Scientist: The target is a HicB-like antitoxin domain-containing protein, with this sequence: MHYAITVHEEAGHYWSKCDDIPEAHSAGDTLEELATNAVDGLRCALTIYVDQLREIPPASPAKPGQLLVPLPALVHAKIELWNAMRAKGMRKADLVRLLGTSQTAVDRLVDFEHSSKLEALEQALAALGRRLVVSSVAA

The starting minibinder is: MTREEFMRELRELIEMPDELLKDLPDDKALKNIKKMLKIILDMAKKLKNPEEFIEAGLPFVEGTRKYLERQREKVKNQ

In silico complex, binder last:
């Protein structure tokens, strides 16, 4: 999963915005630094969407001249879980009851900074009637 | 929002990661936020016509403040 960003070079720096996730800004002294910061910026911004009970917007196709910011696969899986919950009007407490687990365990499943096990995300999505599909492509 | 108001917001935000890093000294997200805020502040100072840059940055500033406040509350509640 990738979000597209528009990069500008101004005042001796690079900066970017993400139209799909406006809270996810990035900047850097080099394009490499900007790209690294963009991944971290997206992860932090997505945390706010969860806190505000907002659906996380889908990634738009890249427009000419935009760069793609790849998300870690685990972050993508958590977006799928969160949006599946949003589609059903579920809060974290509802998922606690559905899964028969702790509040802490559910908090971690939708925490984009926590390294959850893939099996836990698969089980949570399955309880919501969804199945993860995993693929890989040449780098 | 004016250039001066935007820069004031950024200066306030830059101090929050330093406070949190005292309790979380190896937190890479906080370090990256601090660096990014400094770069954005420097650009706000130097751009002749910062209006578009500031407009694009408002959701980031608001979101970053909320994220940092969230992290502050988590540290307090430990």
């Amino acid at each position: 999963m990738h979000y597209a960003i528009t990069v500008h070079e101004e005042a001796g720096h690079y900066w970017s915005k993400c139209d799909d996730i406006p809270e996810a800004h990035s900047a850097g002294d080099t394009l490499e630094e900007l790209a690294t910061n963009a991944v971290d910026g997206l992860r932090c911004a997505l945390t706010i969407y969860v806190d505000q009970l907002r659906e996380i917007p889908p990634a738009s196709p890249a427009k000419p001249g935009q760069l793609l910011v790849p998300l870690p696969a685990l972050v993508h899986a958590k977006i799928e879980l969160w949006n599946a919950m949003r589609a059903k009007g579920m809060r974290k407490a509802d998922l606690v009851r559905l899964l028969g687990t702790s509040q802490t365990a559910v908090d971690r499943l939708v925490d984009f900074e926590h390294s959850s096990k893939l099996e836990a995300l698969e089980q949570a999505l399955a309880a919501l009637g969804r199945r993860l599909v995993v693929s890989s492509v040449a780098a | 929002m004016t250039r001066e108001e935007f820069m004031r917001e950024l200066r306030e935000l830059i101090e929050m990661p330093d406070e949190l890093l005292k309790d979380l000294p190896d937190d890479k997200a906080l370090k990256n936020i601090k660096k990014m805020l400094k770069i954005i502040l420097d650009m706000a100072k130097k751009l002749k016509n910062p209006e578009e840059f500031i407009e694009a940055g408002l959701p980031f500033v608001e979101g970053t403040r909320k994220y940092l406040e969230r992290q502050r509350e988590k540290v307090k509640n430990q």

Colleague: All the structures and binding changes here are computational predictions, not measurements.

Scientist: Is binding to the target diminished in the binder's Phe60Met variant?

Colleague: No, predicted binding is undiminished. Methionine rests against target His25 as phenylalanine does, suggesting that this spot on helix 3 doesn't require a ring. Binder Pro59 loses contact with target Glu23. The starting design remains the parent sequence, the one each new variant is built on and compared with.

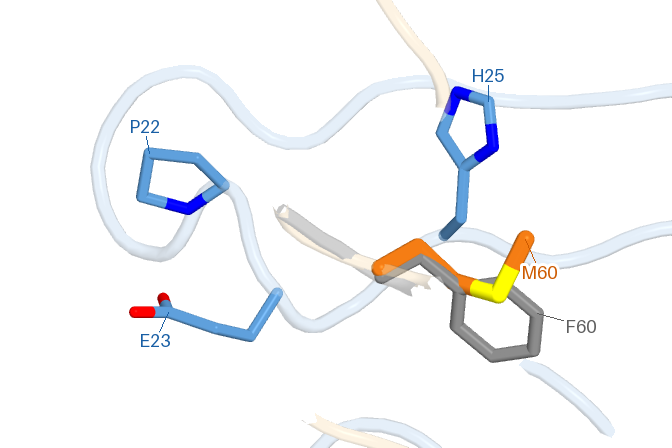
Phe60Met, with the old side chain gray, the new one orange, and target Pro22, Glu23 and His25 blue. Throughout, dashed lines are the polar contacts of just the one model drawn; the text follows the consensus of the predictions, so the two can differ.

Scientist: Do Ala56Leu and Pro59Met together bring a gain in affinity?

Colleague: No, they sharply reduce predicted affinity. In the parent sequence, Ala56 sits against target Trp15, and Pro59 against target Pro22 and Glu23. Larger side chains might disturb that fit, but the variant can't be placed reliably on the target, so neither substitution can be singled out.

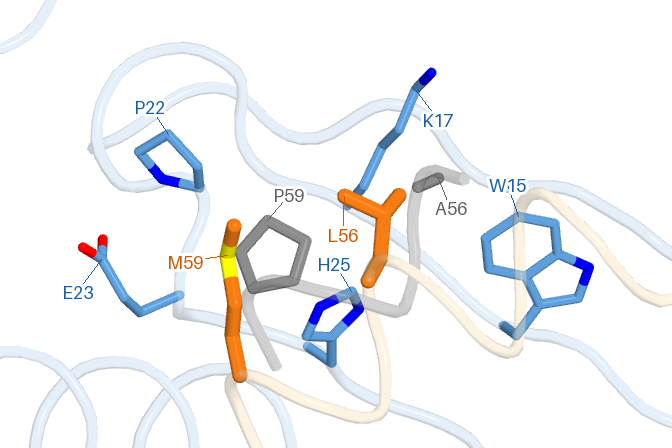
Ala56Leu and Pro59Met with target Trp15, Lys17, Pro22, Glu23 and His25.

Scientist: What happens to binding if Ala56Leu comes with Lys35Ile instead?

Colleague: Predicted binding decreases. On helix 2, isoleucine gives up lysine's salt bridge to target Glu33 and hardly reaches that residue. Leu56 keeps target Trp15 and adds Lys17. Either the lost charge pair or the bulkier leucine could be responsible.

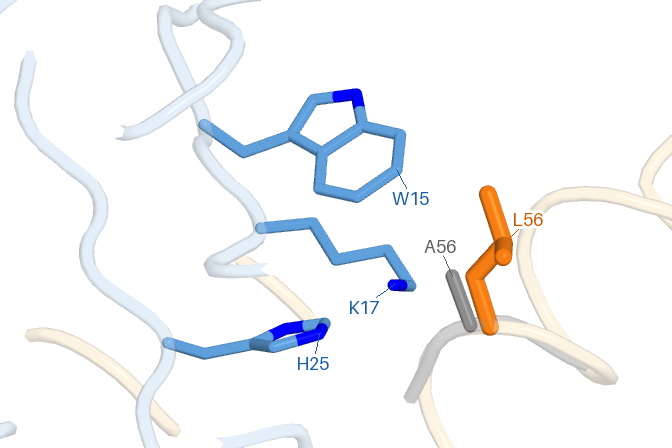
Ala56Leu with target Trp15, Lys17 and His25.

Scientist: Do Phe53Lys and Lys66Arg make the association less stable?

Colleague: Yes, the modelled association is far less stable, and no dependable bound arrangement emerges. In the parent sequence, Phe53 lies against target Trp15 and Lys66 against target Ile48. Trading a hydrophobic ring for a charge is the more drastic change and the likelier cause, though that is an inference.

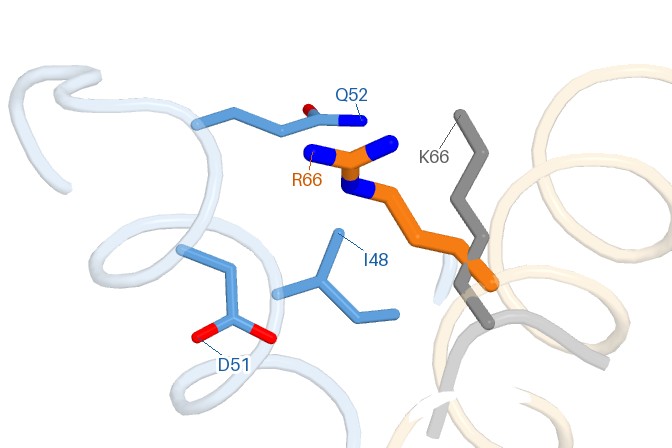
Lys66Arg with target Ile48, Asp51 and Gln52.

Scientist: Is binding diminished with Phe53Met and Arg70Phe?

Colleague: No, it is predicted to be about the same. Met53 preserves the nonpolar contact with target Trp15. Phe70 loses arginine's salt bridge to target Asp51 but lies against that residue and Thr47. Binder Ile40 gains target Ala27, while binder Pro59 loses target Glu23. These changes may offset one another, and the parent sequence stays.

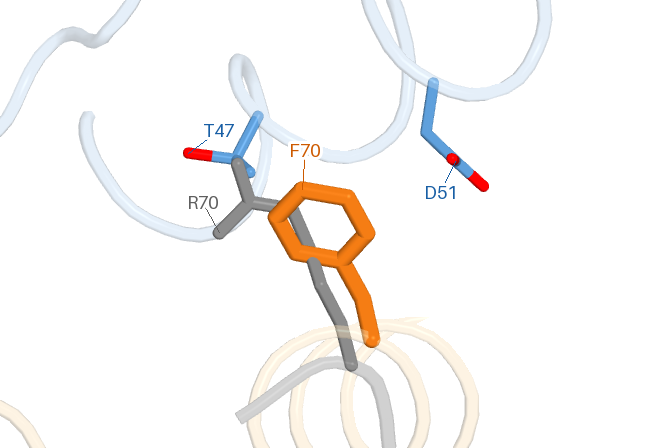
Arg70Phe with target Thr47 and Asp51.

Scientist: Is Gly63Tyr a gain-of-affinity substitution?

Colleague: Yes, predicted affinity improves greatly. Glycine, with no side chain, only grazes target Glu23 and Ile48, whereas tyrosine reaches from helix 3 to press against both, plus Gln52. The ring probably fills vacant space, and replacing glycine may also steady the helix.

The binder shifts too. Its Ala29 meets target Thr47, its Asn32 now contacts target Asp40 with a hydrogen bond to the backbone, and its Lys35 lets go of target Glu33. This variant becomes the parent sequence.

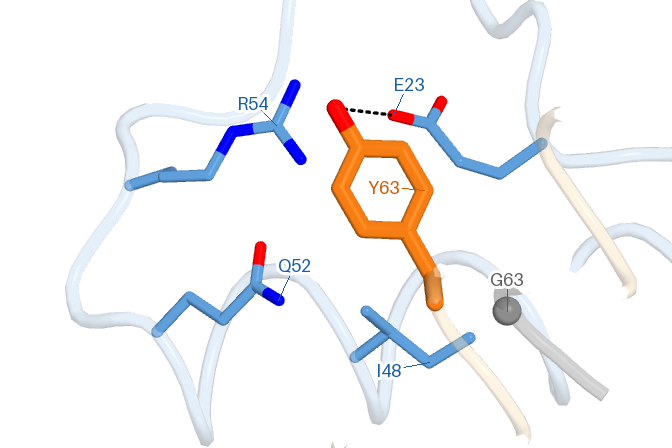
Gly63Tyr with target Glu23, Ile48, Gln52 and Arg54.

Scientist: If Met36Gln and Arg72Gln are added, what happens to binding?

Colleague: Predicted binding increases. Gln36 on helix 2 touches target Asp40, Gly41 and Cys44, as methionine does in the shifted binder, and position 72 has no consistent target contact before or after. The gains appear elsewhere: binder Gln71 and Lys74 form a hydrogen bond and a salt bridge, respectively, with target Asp51, and binder Tyr67 gains target Ile48, although binder Ala29 leaves target Thr47.

Helix 3 may be better seated, but the credit can't be divided between the substitutions. Both enter the parent sequence.

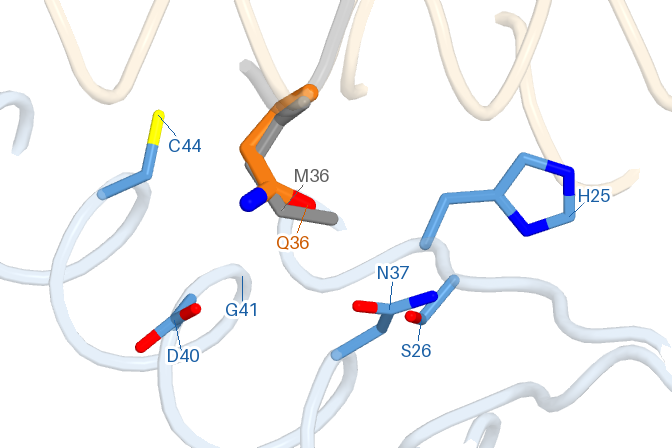
Met36Gln with nearby target residues, including Asp40, Gly41 and Cys44.

Scientist: Do Ile40Lys and Lys48Arg destabilize the association?

Colleague: No, computed stability is about the same. Ile40 touches target His25 and Ser26, while lysine keeps only His25 and hydrogen-bonds to its backbone. Loop position 48 bonds to target Glu10 through its own backbone, which arginine can do equally well. Binder Tyr63 gains a hydrogen bond to target Gln52, and binder Gln36 loses target Asp40. Neither substitution is kept.

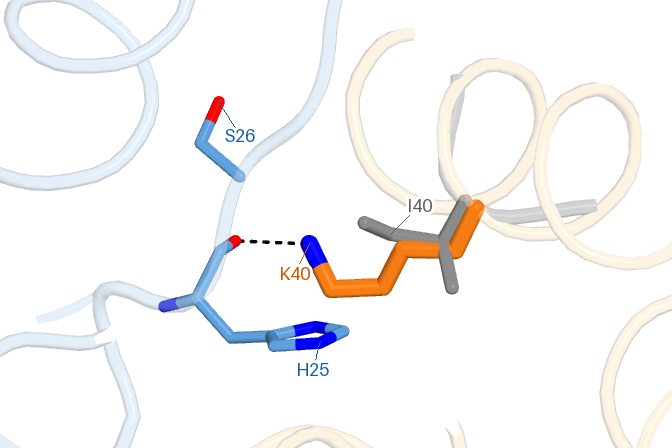
Ile40Lys with target His25 and Ser26.

Scientist: Is binding diminished in the Thr64Val variant?

Colleague: Yes, predicted binding is diminished. Threonine only brushes target Ile48, and valine, with a methyl in place of the hydroxyl, makes no lasting contact, so the local contacts explain little. Helix 3 gains contacts elsewhere, but binder Asn32 and Gln36 both lose target Asp40, which suggests an indirect cost at helix 2.

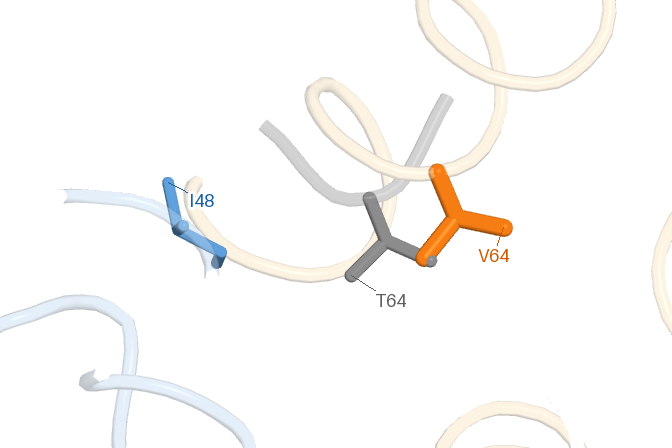
Thr64Val with target Ile48.

Scientist: Does Ile33Ala bring a gain in affinity?

Colleague: No, predicted affinity is essentially unchanged. Isoleucine on helix 2 leans on target Cys44, which the shorter alanine scarcely reaches. That hydrophobic contact seems dispensable, but with nothing gained, the parent sequence keeps Ile33.

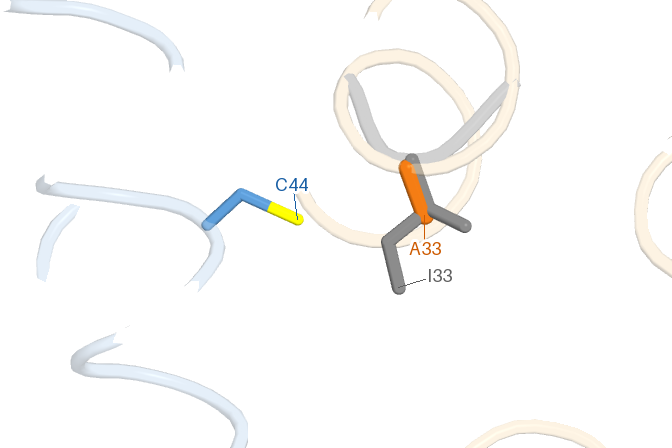
Ile33Ala with target Cys44.

Scientist: What happens to binding with Arg70Ser?

Colleague: Predicted binding stays put, as does the parent sequence. The salt bridge to target Asp51 becomes a hydrogen bond from serine. Binder Gln71 and Lys74 also engage that carboxylate, which may be why the charge at position 70 can be spared.

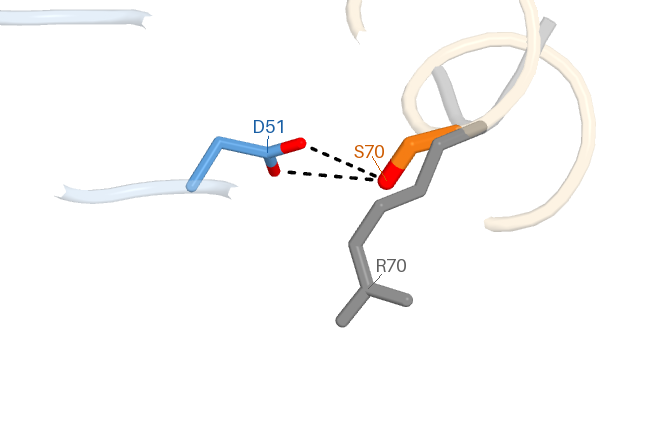
Arg70Ser with target Asp51.

Scientist: Do Lys35Ile and Glu52Gln make the complex less stable?

Colleague: No, its modelled stability is much the same. Lys35 now pairs with target Asp40, and isoleucine removes that salt bridge. Gln52 lies against target Trp15 just as glutamate does, so that contact probably depends more on shape than on charge. Neither change is carried forward.

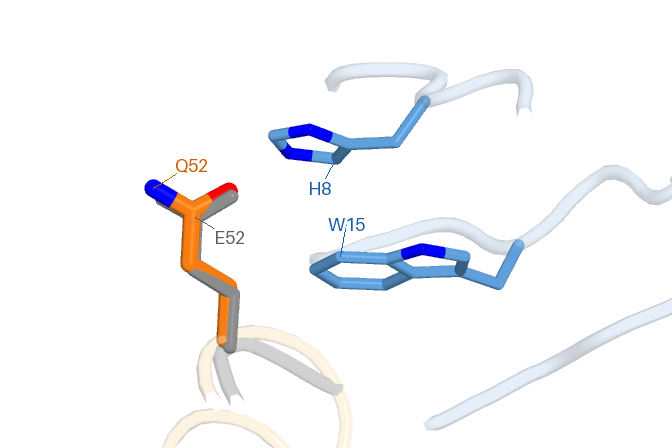
Glu52Gln with target His8 and Trp15.

Scientist: Is binding diminished with Lys35Arg and Pro59Met?

Colleague: No, predicted binding holds level, so the parent sequence stands. Arg35 retains the salt bridge to target Asp40 and adds a hydrogen bond to target Asn37. Met59 covers target Pro22 and Glu23 like proline. Binder Asn32 and Phe60 lose packing against target Asp40 and Glu23, respectively, perhaps cancelling any gain. Methionine at 59 is therefore tolerated in this setting.

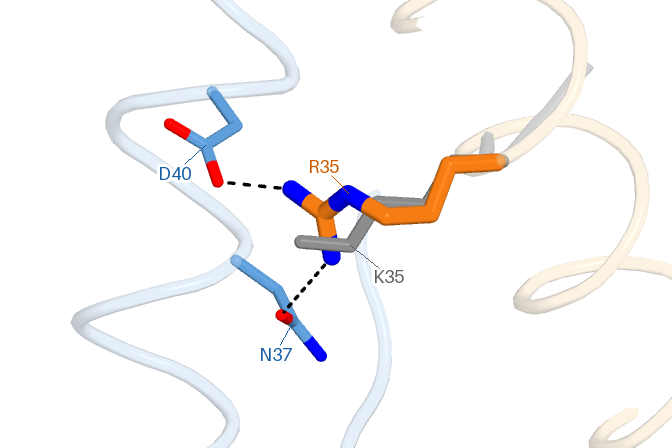
Lys35Arg with target Asn37 and Asp40.

Scientist: Is Asn49His a gain-of-affinity substitution?

Colleague: No, computed affinity is about the same, and Asn49 stays. This loop asparagine hydrogen-bonds to target Glu10 through both backbone and side chain. Histidine keeps only the backbone bond, which appears to be enough.

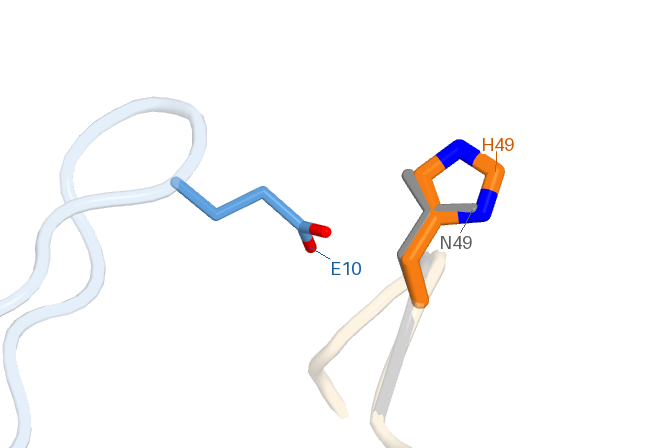
Asn49His with target Glu10.

Scientist: Suppose Lys35Arg and Phe53Trp go in together. What happens to binding?

Colleague: It is predicted to decrease. Arg35 again adds target Asn37, and Trp53 keeps phenylalanine's contacts with target Trp15 and His25 while extending to Ser26 and Ala27. However, binder Ile40, Tyr63 and Tyr67 lose target Ser26, Arg54 and Ile48, respectively. Since Arg35 is tolerated alongside Met59, I suspect the larger ring, which may gain its contacts at other residues' expense.

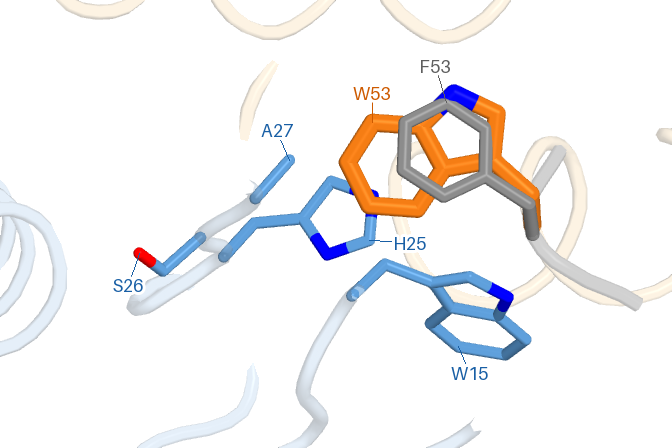
Phe53Trp with target Trp15, His25, Ser26 and Ala27.

Scientist: Do Ala29Asp and Ile39Phe make the association less stable?

Colleague: Yes, it is predicted to be far less stable. Ala29 on helix 2 just skims target Thr47 and Glu113. Aspartate contacts Thr47 but brings a negative charge close to target Asp111 and Glu113, where repulsion is likely. Phe39 keeps isoleucine's contact with target Asn37 and loses Ala27, so both substitutions may contribute.

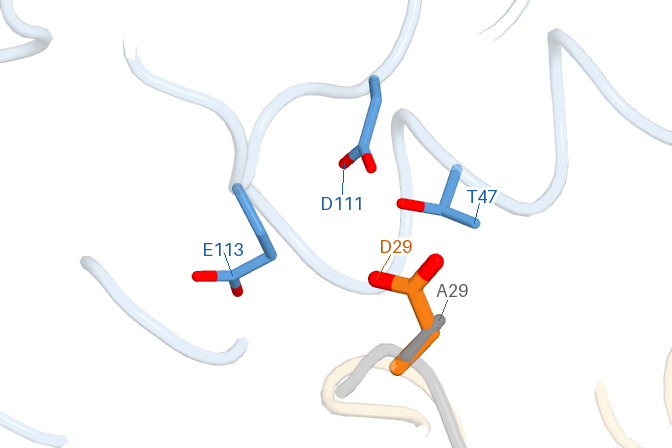
Ala29Asp with target Thr47, Asp111 and Glu113.

Scientist: Is binding diminished in the variant with Met43Tyr and Ala56His?

Colleague: No, expected binding is about the same. Tyr43 keeps methionine's contacts with target His13, Ala27 and Gly28, and hydrogen-bonds to both the backbone and side chain of target Asp29. His56 retains target Trp15 and adds Lys17. New polar contacts may only repay the cost of displacing water. The parent sequence is unchanged.

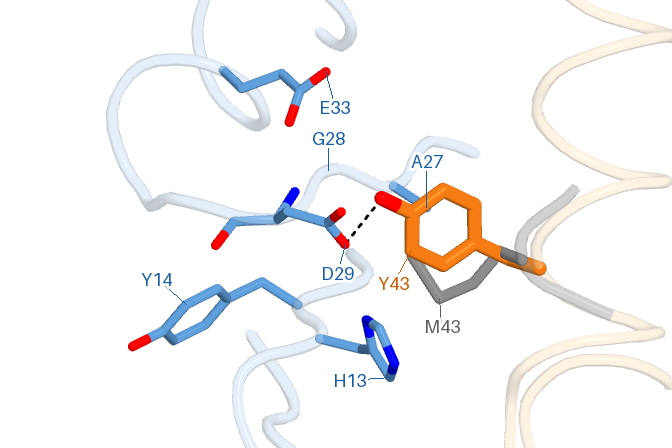
Met43Tyr with nearby target residues, including His13, Ala27, Gly28 and Asp29.

Scientist: Do Lys48Arg and Tyr67Glu improve affinity?

Colleague: No, they reduce predicted affinity. Arg48 again preserves the backbone bond to target Glu10, which points toward position 67. Tyrosine there spans target Thr47, Ile48 and Asp51, while glutamate loses Thr47 and probably repels Asp51. Binder Gln71 also loses its hydrogen bond to that aspartate, and binder Asn32 and Tyr63 lose packing against target Asp40 and Gln52, respectively.

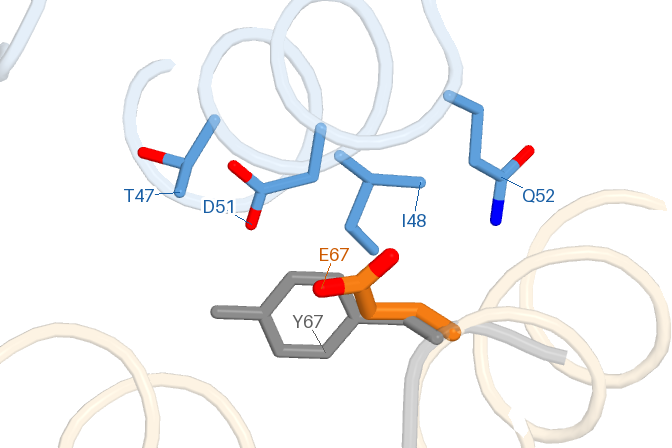
Tyr67Glu with target Thr47, Ile48, Asp51 and Gln52.

Scientist: What happens to binding if Met43Asn is introduced?

Colleague: Predicted binding holds steady. The shorter, polar asparagine keeps target Ala27 but no longer reaches His13 or Gly28. With tyrosine also tolerated here, this part of helix 2 seems undemanding. The substitution isn't retained.

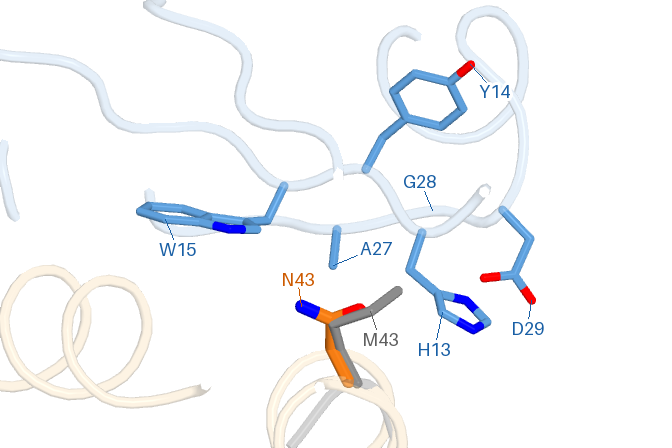
Met43Asn with nearby target residues, including His13, Ala27 and Gly28.

Scientist: Which design comes out best overall?

Colleague: The one carrying Met36Gln, Gly63Tyr and Arg72Gln. It is predicted to bind far better than the starting design, and its interface is modelled with confidence. Its sequence is: MTREEFMRELRELIEMPDELLKDLPDDKALKNIKKQLKIILDMAKKLKNPEEFIEAGLPFVEYTRKYLERQQEKVKNQ

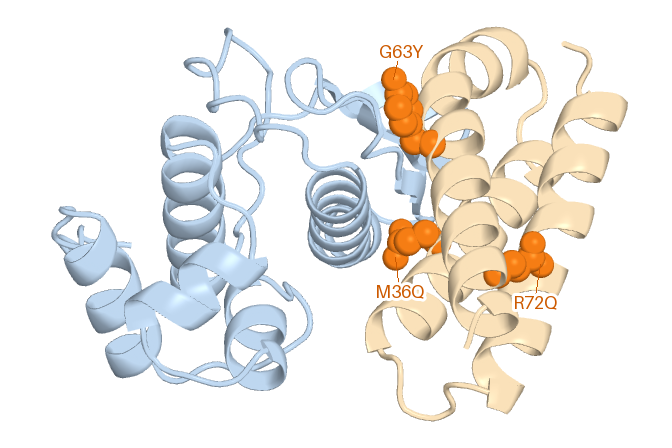
The whole final complex, with the target pale blue, the binder pale orange and the side chains that differ from the start as orange spheres.

Scientist: So what does this target want from a binder?

Colleague: The predictions most clearly favor tyrosine over glycine at binder position 63, where the ring ends up against target Glu23, Gln52 and Arg54. They also favor keeping binder Tyr67 across target Thr47 and Ile48, with hydrogen-bond donors or positive charges around target Asp51, as binder positions 70, 71 and 74 supply. Against target Trp15, binder position 53 seems to suit a hydrophobic side chain the size of phenylalanine or methionine.

On helix 2, the favored design holds target Asp40 with Asn32 and Gln36, though the benefit of Gln36 is seen only together with Gln72. The binder's loop holds target Glu10 mainly through the backbone at 48 and 49, and those positions tolerate the replacements tried, as do 33, 43, 60 and 70.

The predictions argue against valine at binder position 64. From paired substitutions, and so less certainly, they also argue against acidic residues at 29 and 67, which face target carboxylates, lysine or tryptophan at 53, and leucine at 56 in the starting design. Extra contacts at one position are no guarantee of better predicted binding, so each substitution needs judging across the whole interface.